The target is a nuclear transport factor 2 family protein from Chryseobacterium, and the sequence used here may represent one domain of it. Its site is a largely hydrophobic surface formed by helices, strands and loops, and the binder is a 117-residue nanobody (VHH). All structures and all changes in binding are computed, not measured.

Target sequence: MKNADTIMIKSVFADNAILQTITKSDVVKTEKLQNFLSSFSKLSKNDADEKIKFEAINIDGNLASVFTPYEFYYKGKFSHCGANSFQLVKQNNVWKIQYLIDTRRTNCNK

Starting nanobody: EVQLVESGGGLVQPGGSLRLSCVGSGRTLLFLTMGWYRQAPGQEPEFLARISLFGFTRYADSVKGRFTISRDLAKSTVYLQMDYLKPEDTAVYYCNAESFDQPTPAWGQGTQVTVSS

Predicted starting complex, target first:
């Protein structure tokens, strides 16, 4: 069921990956991967949609830096936007997330 | 390189159902977003549905409520369940996959769906 999806999604993260969010108070919070995955599992069942754009991609061998502005829609209606900043590593010919930090806001004309 | 193969198309009567499958092969790609499009002769491709790596889904208004996208990541397969089919749904159905490290989406060969009496 969704356990198999969670296992596969977890596999795209490096073993020591760091996940963070910049909050409205300019505080950086670190999330545990399990909590992150649980939140996505719940959201995916509620007609949520995330549109991402690969705005900046820099690749040097087994390193990639990827910046993705995103818009999030809930039940067809705009909810919020932000950006993801990824640092990716290629290990055994597979790209994995080593670091992810994101923002979230409702003023989305930038 | 990701290769995609659609299956499950065929002839169905109006009001019927079909489930399309799209099996991906090749290397596992980060940010693999998979979707379904269709194209009738002489028409531009029409977006139908997509599912992101994290399971977020989106549907075109023309199929919302009738079509359901789903996946099995362990099998590298995405599905399109199509219910209450109409003659207007007659088209070749294509799946695609997007990844950050490839400049264009990968596309399958297509599977024909014909809704007719």
């Amino acid at each position: 069921m969704k356990n198999a999806d969670t296992i596969m999604i977890k596999s795209v993260f490096a073993d020591n990956a760091i996940l963070q969010t910049i909050t409205k108070s300019d505080v950086v919070k670190t999330e545990k991967l399990q909590n992150f995955l649980s939140s996505f599992s719940k959201l995916s069942k509620n007609d949520a949609d995330e549109k991402i754009k690969f705005e900046a991609i820099n690749i040097d061998g087994n390193l990639a830096s990827v910046f993705t502005p995103y818009e999030f829609y809930y039940k067809g209606k705009f909810s919020h936007c932000g950006a993801n900043s990824f640092q990716l590593v290629k290990q055994n010919n597979v790209w994995k997330i080593q670091y992810l930090i994101d923002t979230r806001r409702t003023n989305c004309n930038k | 390189e990701v290769q995609l193969v659609e299956s499950g198309g065929g002839l169905v009567q109006p009001g019927g159902s079909l489930r399309l499958s799209c099996v991906g092969s090749g290397r596992t790609l980060l940010f693999l977003t998979m979707g379904w499009y269709r194209q009738a002769p002489g028409q531009e491709p029409e977006f139908l549905a997509r599912i992101s790596l994290f399971g977020f889904t989106r549907y075109a208004d023309s199929v919302k409520g009738r079509f359901t996208i789903s996946r099995d990541l362990a099998k590298s397969t995405v599905y399109l369940q199509m219910d209450y089919l109409k003659p207007e749904d007659t088209a070749v159905y294509y799946c695609n996959a997007e990844s950050f490290d490839q400049p264009t989406p990968a596309w399958g060969q297509g599977t024909q769906v014909t809704v007719s009496s």

Numbering is sequential along each chain and follows no antibody scheme. On the target, helices contribute Ile9, Val12 and Phe40, loops contribute Phe13 and Phe54, and strands contribute Ile57, Val66, Leu88 and Trp95 as well as the charged Asp49, Glu50, Lys51 and Lys90. All mutations are in the nanobody, and each mutant is compared with the template, the best design up to that point. The first template is the starting nanobody, which has no reliably modelled pose.

In a word, the prediction for Phe31Ile + Phe54Val + Gly55Ser + Phe100Trp is worse. The mutant trades two rings in CDR1 and CDR2 for branched side chains, adds a hydroxyl in CDR2 and enlarges a CDR3 ring. Its pose is also uncertain, so contacts cannot explain the decline.

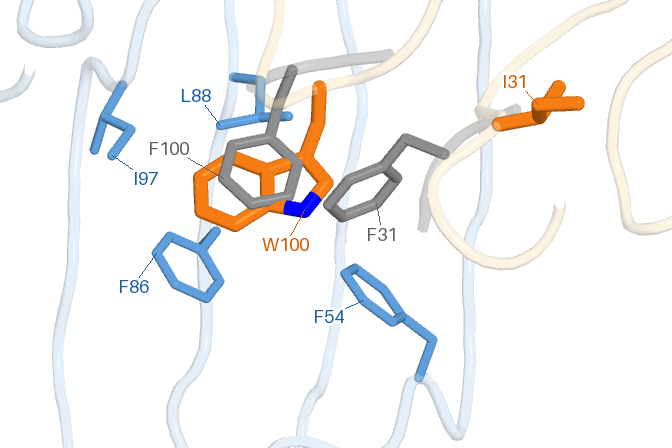
Phe100Trp and Phe31Ile near target Phe54, Leu88 and Ile97, with the old binder laid onto the new pose, old side chains gray, new ones orange and target residues blue. Each close-up shows one of several predicted models, with close polar atoms joined by dashes; the text counts only contacts that most of the models share.

With Gly55Ser + Phe56Asp + Asp101Ser, predicted binding comes out weaker than for the template. CDR2 becomes more polar and CDR3 loses a negative charge, but no dependable pose links either change to the result.

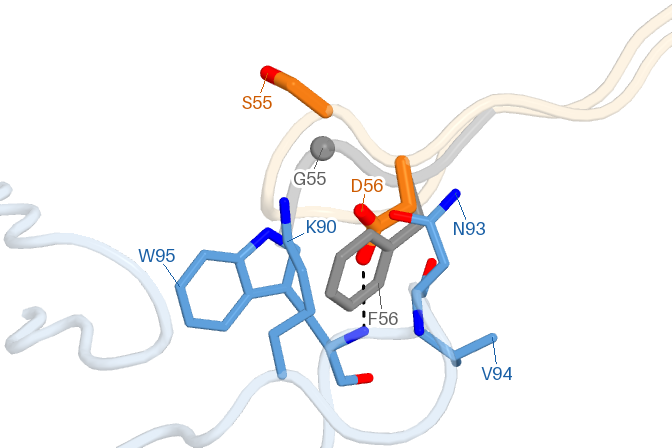
Phe56Asp and Gly55Ser near target Lys90, Val94 and Trp95, with the old binder superposed on the new pose.

The Arg50Ser + Leu53Ile + Phe100Leu mutant is expected to bind less tightly than the template. It removes a positive charge and reshapes a leucine in CDR2, and drops a ring from CDR3. Its placement is unresolved.

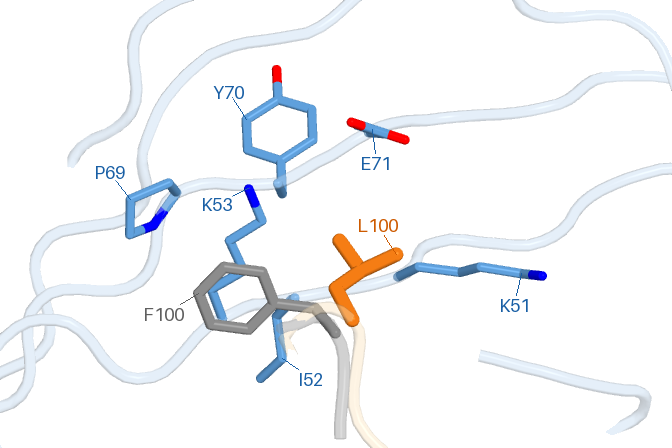
Phe100Leu near target Ile52, Pro69 and Tyr70, with the old binder superposed on the new pose.

Leu30Ile + Phe100Val represents no predicted change from the template. Both positions, in CDR1 and CDR3, stay hydrophobic, and the pose stays uncertain.

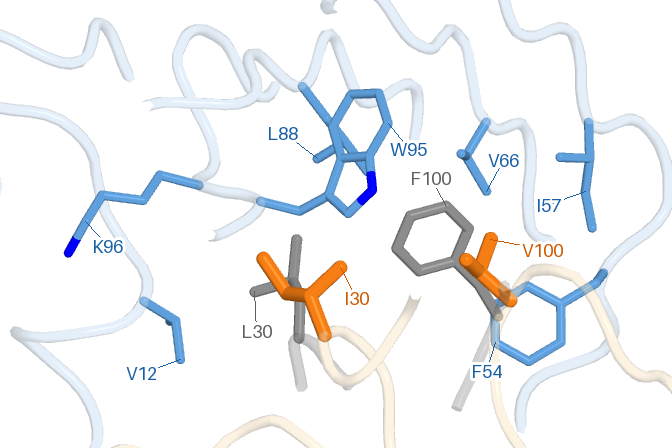
Phe100Val and Leu30Ile near target Val12, Val66, Leu88 and Trp95.

For Phe54Val + Ser99Gly, the computed verdict is unfavorable. Valine offers CDR2 less hydrophobic surface and glycine may loosen CDR3, but there is no trustworthy pose to support either explanation.

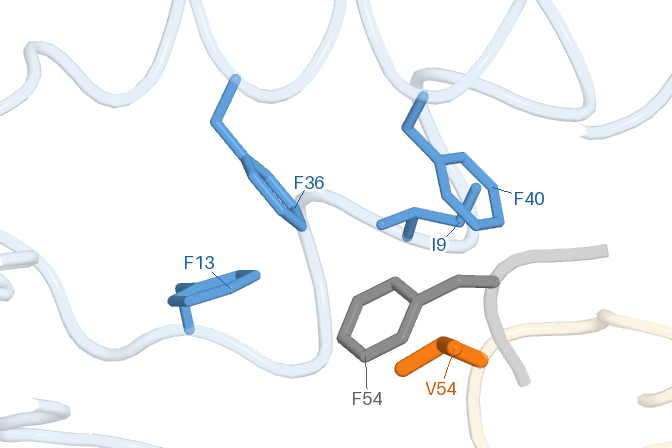
Phe54Val near target Ile9, Phe13, Phe36 and Phe40.

The prediction for Leu53Ile is best summed up as neutral. This CDR2 mutation only moves a side-chain branch, and no firm contacts emerge.

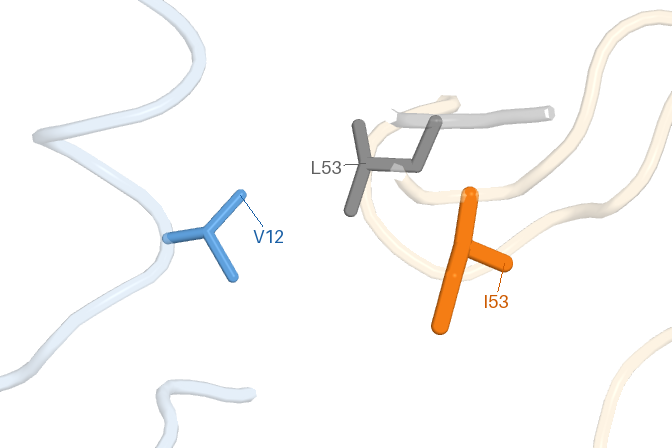
Leu53Ile near target Val12.

With Phe31Tyr + Arg50Ile + Phe56Ile + Arg58Tyr, modelled binding is weaker than for the template. CDR1 gains a hydroxyl, while CDR2 loses two positive charges and its ring at 56. With the pose unsettled, the cause is unknown.

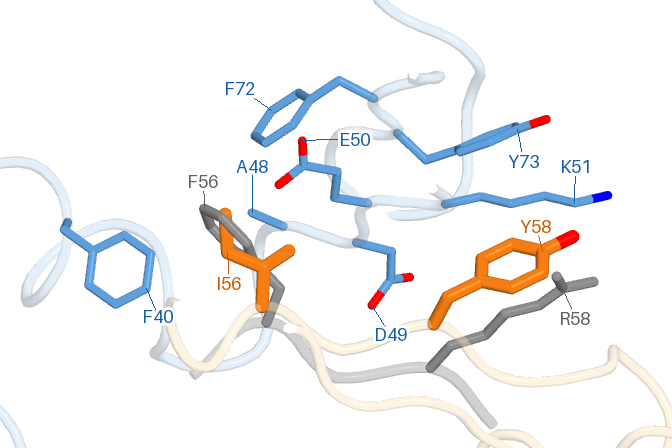
Phe56Ile and Arg58Tyr near target Phe40, Asp49, Glu50 and Lys51.

The Arg27Gly + Phe54Tyr + Phe56Tyr + Arg58Thr mutant is expected to bind about as tightly as the template. It removes two arginines and adds hydroxyls to both CDR2 rings without producing a reliable pose. The starting nanobody remains the template.

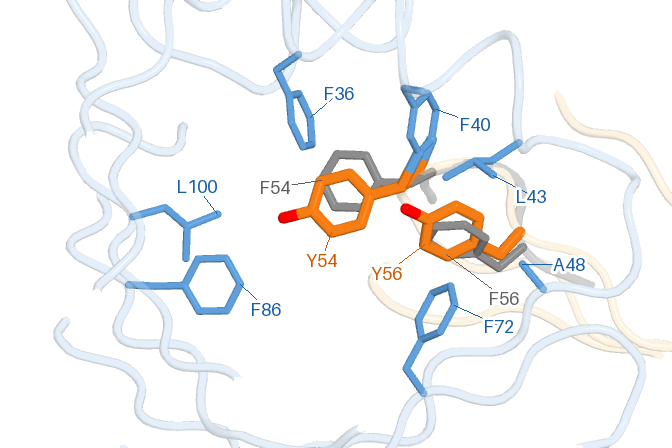
Phe54Tyr and Phe56Tyr near target Phe36, Phe40, Phe72 and Phe86.

Thr28Asn + Phe31Trp is a predicted improvement on the template, and it yields a well-defined pose. In CDR1, Trp31 packs against target Val12, Leu88, Trp95 and Ile97 and forms a hydrogen bond to the backbone of target Trp95, while Asn28 only grazes target Val94. An indole offers both a broad nonpolar face and a hydrogen-bond donor, which plausibly suits this patch, although neither mutation is tested alone. This mutant becomes the template.

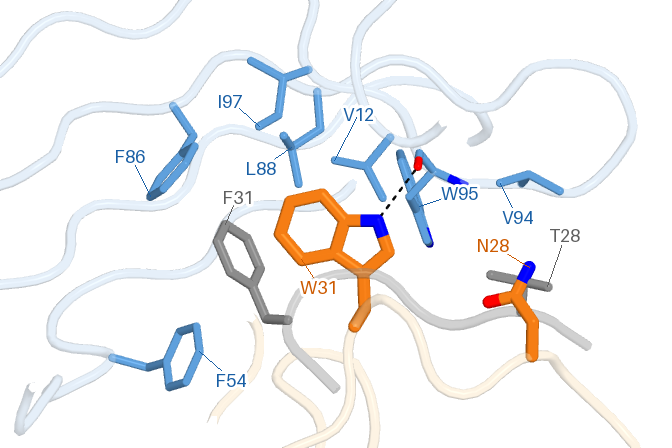
Phe31Trp and Thr28Asn near target Val12, Leu88, Val94, Trp95 and Ile97.

For Leu30Ala + Phe56Met + Phe100Leu, the computed verdict is unfavorable, and the pose is again uncertain. In the template, Leu30 rests on target Met8 and Val12, and Phe56 on target Phe40, Leu43, Ala48, Glu50 and Phe72. Phe100 lies against target Phe54, Ile57, Val66, Leu88 and Trp95. Altering these hydrophobic contacts together may unseat the nanobody, but no single mutation can be blamed.

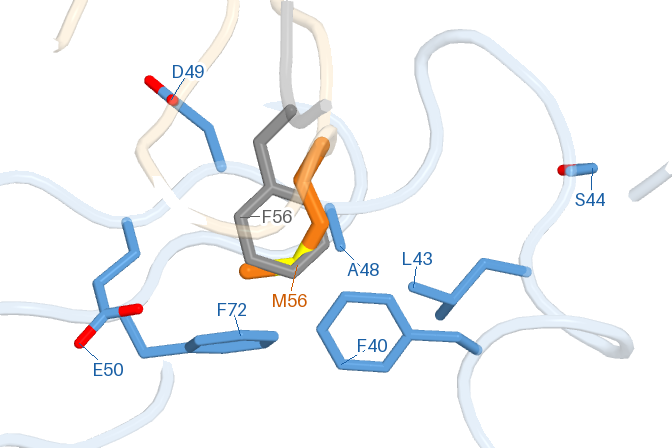
Phe56Met near target Phe40, Leu43, Ala48 and Phe72.

In a word, the prediction for Thr33Tyr is better. The CDR1 threonine makes no stable contact, whereas tyrosine packs against target Ile52, and nanobody Phe54 gains a contact with target Phe13. The larger ring probably reaches nonpolar surface that threonine cannot. Tyr33 is carried forward.

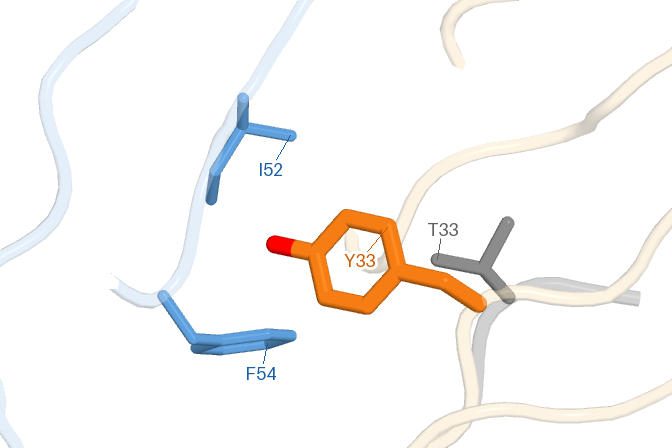
Thr33Tyr near target Ile52 and Phe54.

With Leu29Ser, predicted binding is about equal to that of the template. Neither side chain at this CDR1 position holds a contact, but its neighbors shift. Leu32 gains packing on target Ile52 and Phe54, and Tyr33 bonds to the target Ile52 backbone. Meanwhile, Leu30 leaves target Met8, and Trp31 loses target Leu88 and its backbone hydrogen bond. These changes appear to cancel, and the template is unchanged.

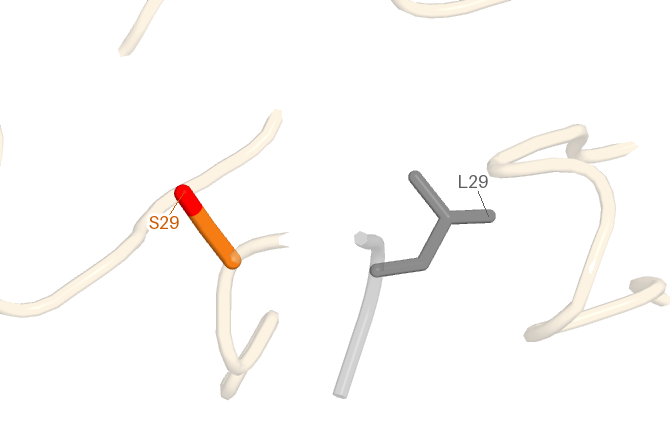
Leu29Ser, with the old binder superposed on the new pose and no target residue close enough to draw.

The Trp31Phe + Glu98Leu + Phe100Leu + Pro103Gly mutant is expected to bind more tightly than the template. In CDR3, Leu98 packs against target Phe54 and Ile57, where the glutamate had no stable contact. Leu100 covers a smaller patch than phenylalanine did, comprising target Ala64, Leu88 and Trp95, and Gly103 brushes target Ile59. The restored Phe31 keeps none of the tryptophan's contacts in this model, and Tyr33 leaves target Ile52, whose backbone now bonds to nanobody Arg50. Replacing a charge with leucine beside hydrophobic residues is a plausible source of the gain, but it is not isolated. All four mutations enter the template.

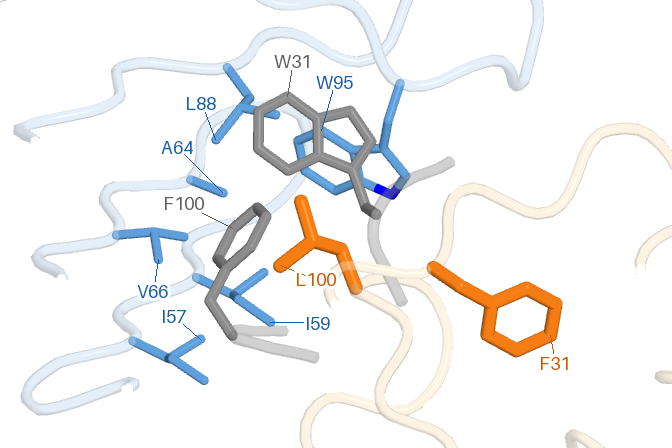
Phe100Leu and Trp31Phe near target Ile57, Ala64, Leu88 and Trp95, with the old binder superposed on the new pose.

Leu29Ser + Asp101Asn + Gln102Arg is a predicted regression from the template. Asp101 in CDR3 forms a salt bridge with target Lys90 and a hydrogen bond to target Trp95, whereas Asn101 here only skims that tryptophan. Positions 29 and 102 make no lasting contact before or after. Nanobody Ser52 and Thr57 also lose their hydrogen bonds to target Glu50, so the decline may reflect a wider loosening of the interface.

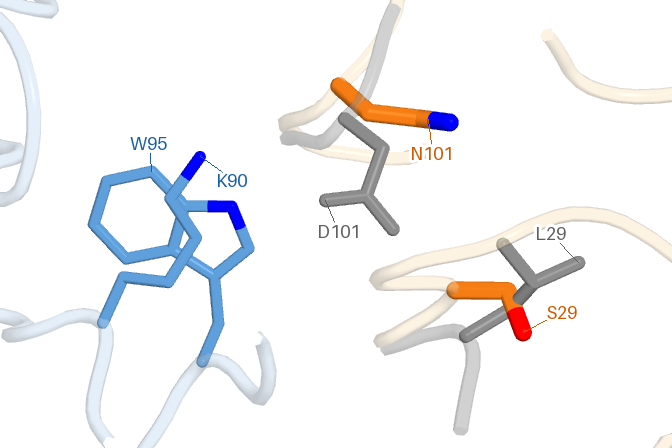
Asp101Asn and Leu29Ser, with target Lys90 and Trp95.

For Gln102Arg, the computed verdict is neutral. Neither side chain engages the target, and the arginine alone does not account for the preceding decline. It is not retained.

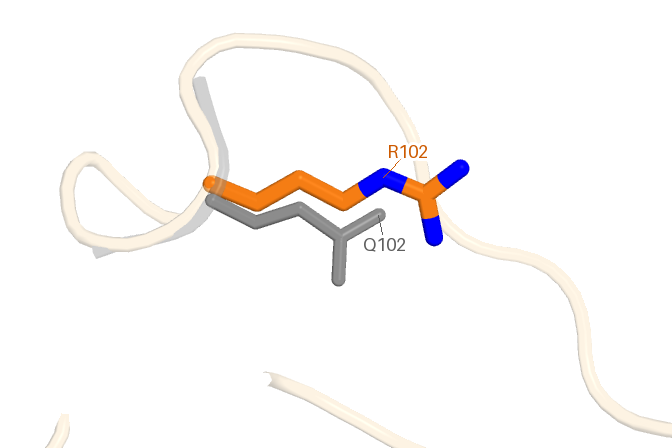
Gln102Arg, with no target residue close enough to draw.

The prediction for Leu100Phe can be summed up as far worse. Leucine contacts target Ala64, Leu88 and Trp95, whereas phenylalanine sits against target Val66, Phe86 and Leu88. Nanobody Leu53 and Arg58 gain some packing, but the hydrogen bonds from Arg50 to target Ile52 and from Ser52 and Thr57 to target Glu50 disappear. Earlier templates accommodate phenylalanine here, so the inference is specific to this one: the larger ring seems to shift the nanobody and pull CDR2 off the target strand. Leu100 stays.

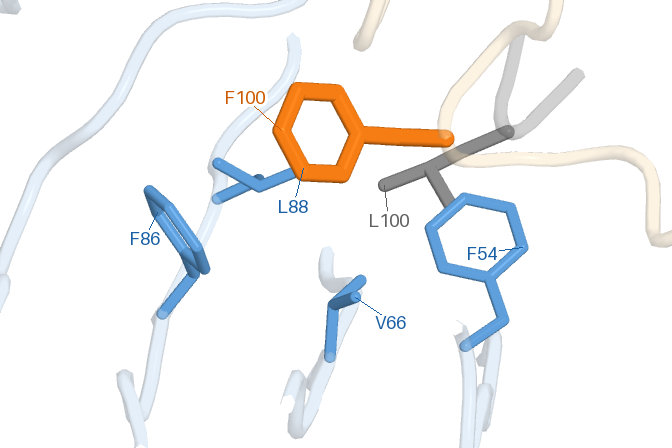
Leu100Phe near target Val66, Phe86 and Leu88, with the old binder superposed on the new pose.

With Leu29Ser + Ser99Asp + Asp101Asn, predicted binding comes out far stronger than for the template. Asn101 replaces the salt bridge with a hydrogen bond to target Lys90 and keeps the bond to target Trp95, which Ser29 lightly touches. Framework Leu73 gains packing on target Ile9, while nanobody Leu98 and Leu100 lose target Phe54 and Leu88, respectively. Asp99, like the serine before it, has no stable contact. Because Leu29Ser and Asp101Asn fare worse when combined with Gln102Arg, Asp99 may matter, perhaps through the shape or charge of CDR3. It is not tested alone, and the contacts do not explain so large a gain. This mutant becomes the template.

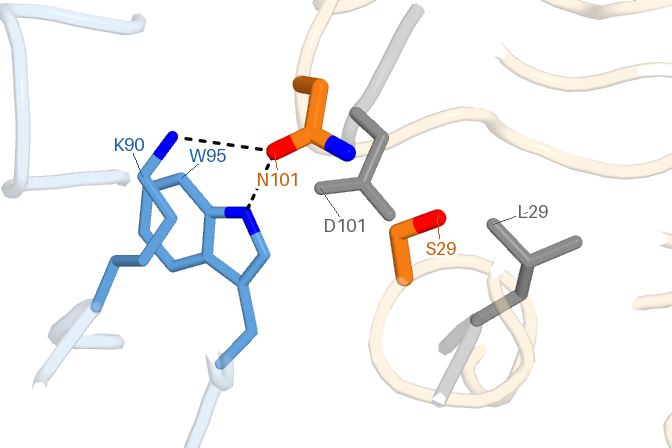
Asp101Asn and Leu29Ser, with target Lys90 and Trp95.

The Arg58Ala mutant is expected to bind less tightly than the template. Arg58 in CDR2 forms a salt bridge with target Asp49 and lies along target Glu50 and Lys51, whereas alanine makes only marginal contact with the two acidic residues. Nanobody Leu53 also moves from target Phe13 to Val12. In this pose, the arginine's charge and reach appear to outweigh any repulsion from target Lys51, and it is retained.

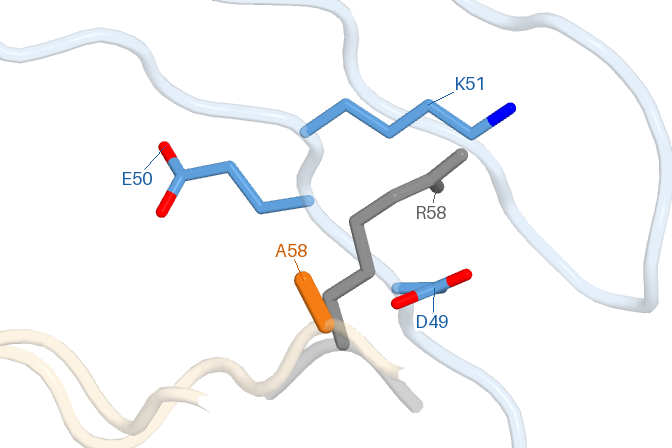
Arg58Ala near target Asp49, Glu50 and Lys51.

The best design overall carries Thr28Asn + Leu29Ser + Thr33Tyr + Glu98Leu + Ser99Asp + Phe100Leu + Asp101Asn + Pro103Gly, with position 31 back at its original phenylalanine. It has a confidently modelled interface and is predicted to bind far better than the starting nanobody.

Final nanobody: EVQLVESGGGLVQPGGSLRLSCVGSGRNSLFLYMGWYRQAPGQEPEFLARISLFGFTRYADSVKGRFTISRDLAKSTVYLQMDYLKPEDTAVYYCNALDLNQGTPAWGQGTQVTVSS

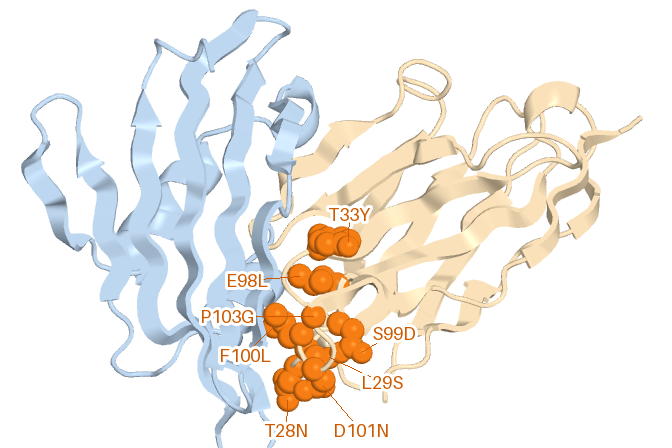
The whole final complex, with the target pale blue, the binder pale orange and side chains that differ from the start shown as orange spheres.

For this target, the predictions favor broad hydrophobic packing with polar contacts alongside. In CDR2, the ring of nanobody Phe54 sits among target Ile9, Phe13, Phe36, Leu37, Phe40 and Leu100, and that of Phe56 meets target Phe40, Leu43 and Phe72. In CDR1, Phe31 occupies the target Val12, Leu88, Trp95 and Ile97 patch in the final model, and Leu32 packs against target Phe54, Val66 and Phe86. These roles come from the modelled contacts and are not individually tested. Single mutations support an aromatic side chain at 33, leucine at 100 and arginine at 58.

The favored CDR3 also places a nonpolar Leu98 on target Ile57, carries Asp99, and uses Asn101 to form hydrogen bonds with target Lys90 and Trp95. Nanobody Ser52 and Thr57 bond to target Glu50, and framework Arg71 pairs with target Asp5. The predictions argue against phenylalanine at 100 in the remodelled CDR3, against truncating Arg58, and against altering several hydrophobic anchors at once without adding packing elsewhere. They also discourage changes that break the CDR2 hydrogen bonds to target Glu50, a loss seen in two of the weaker mutants.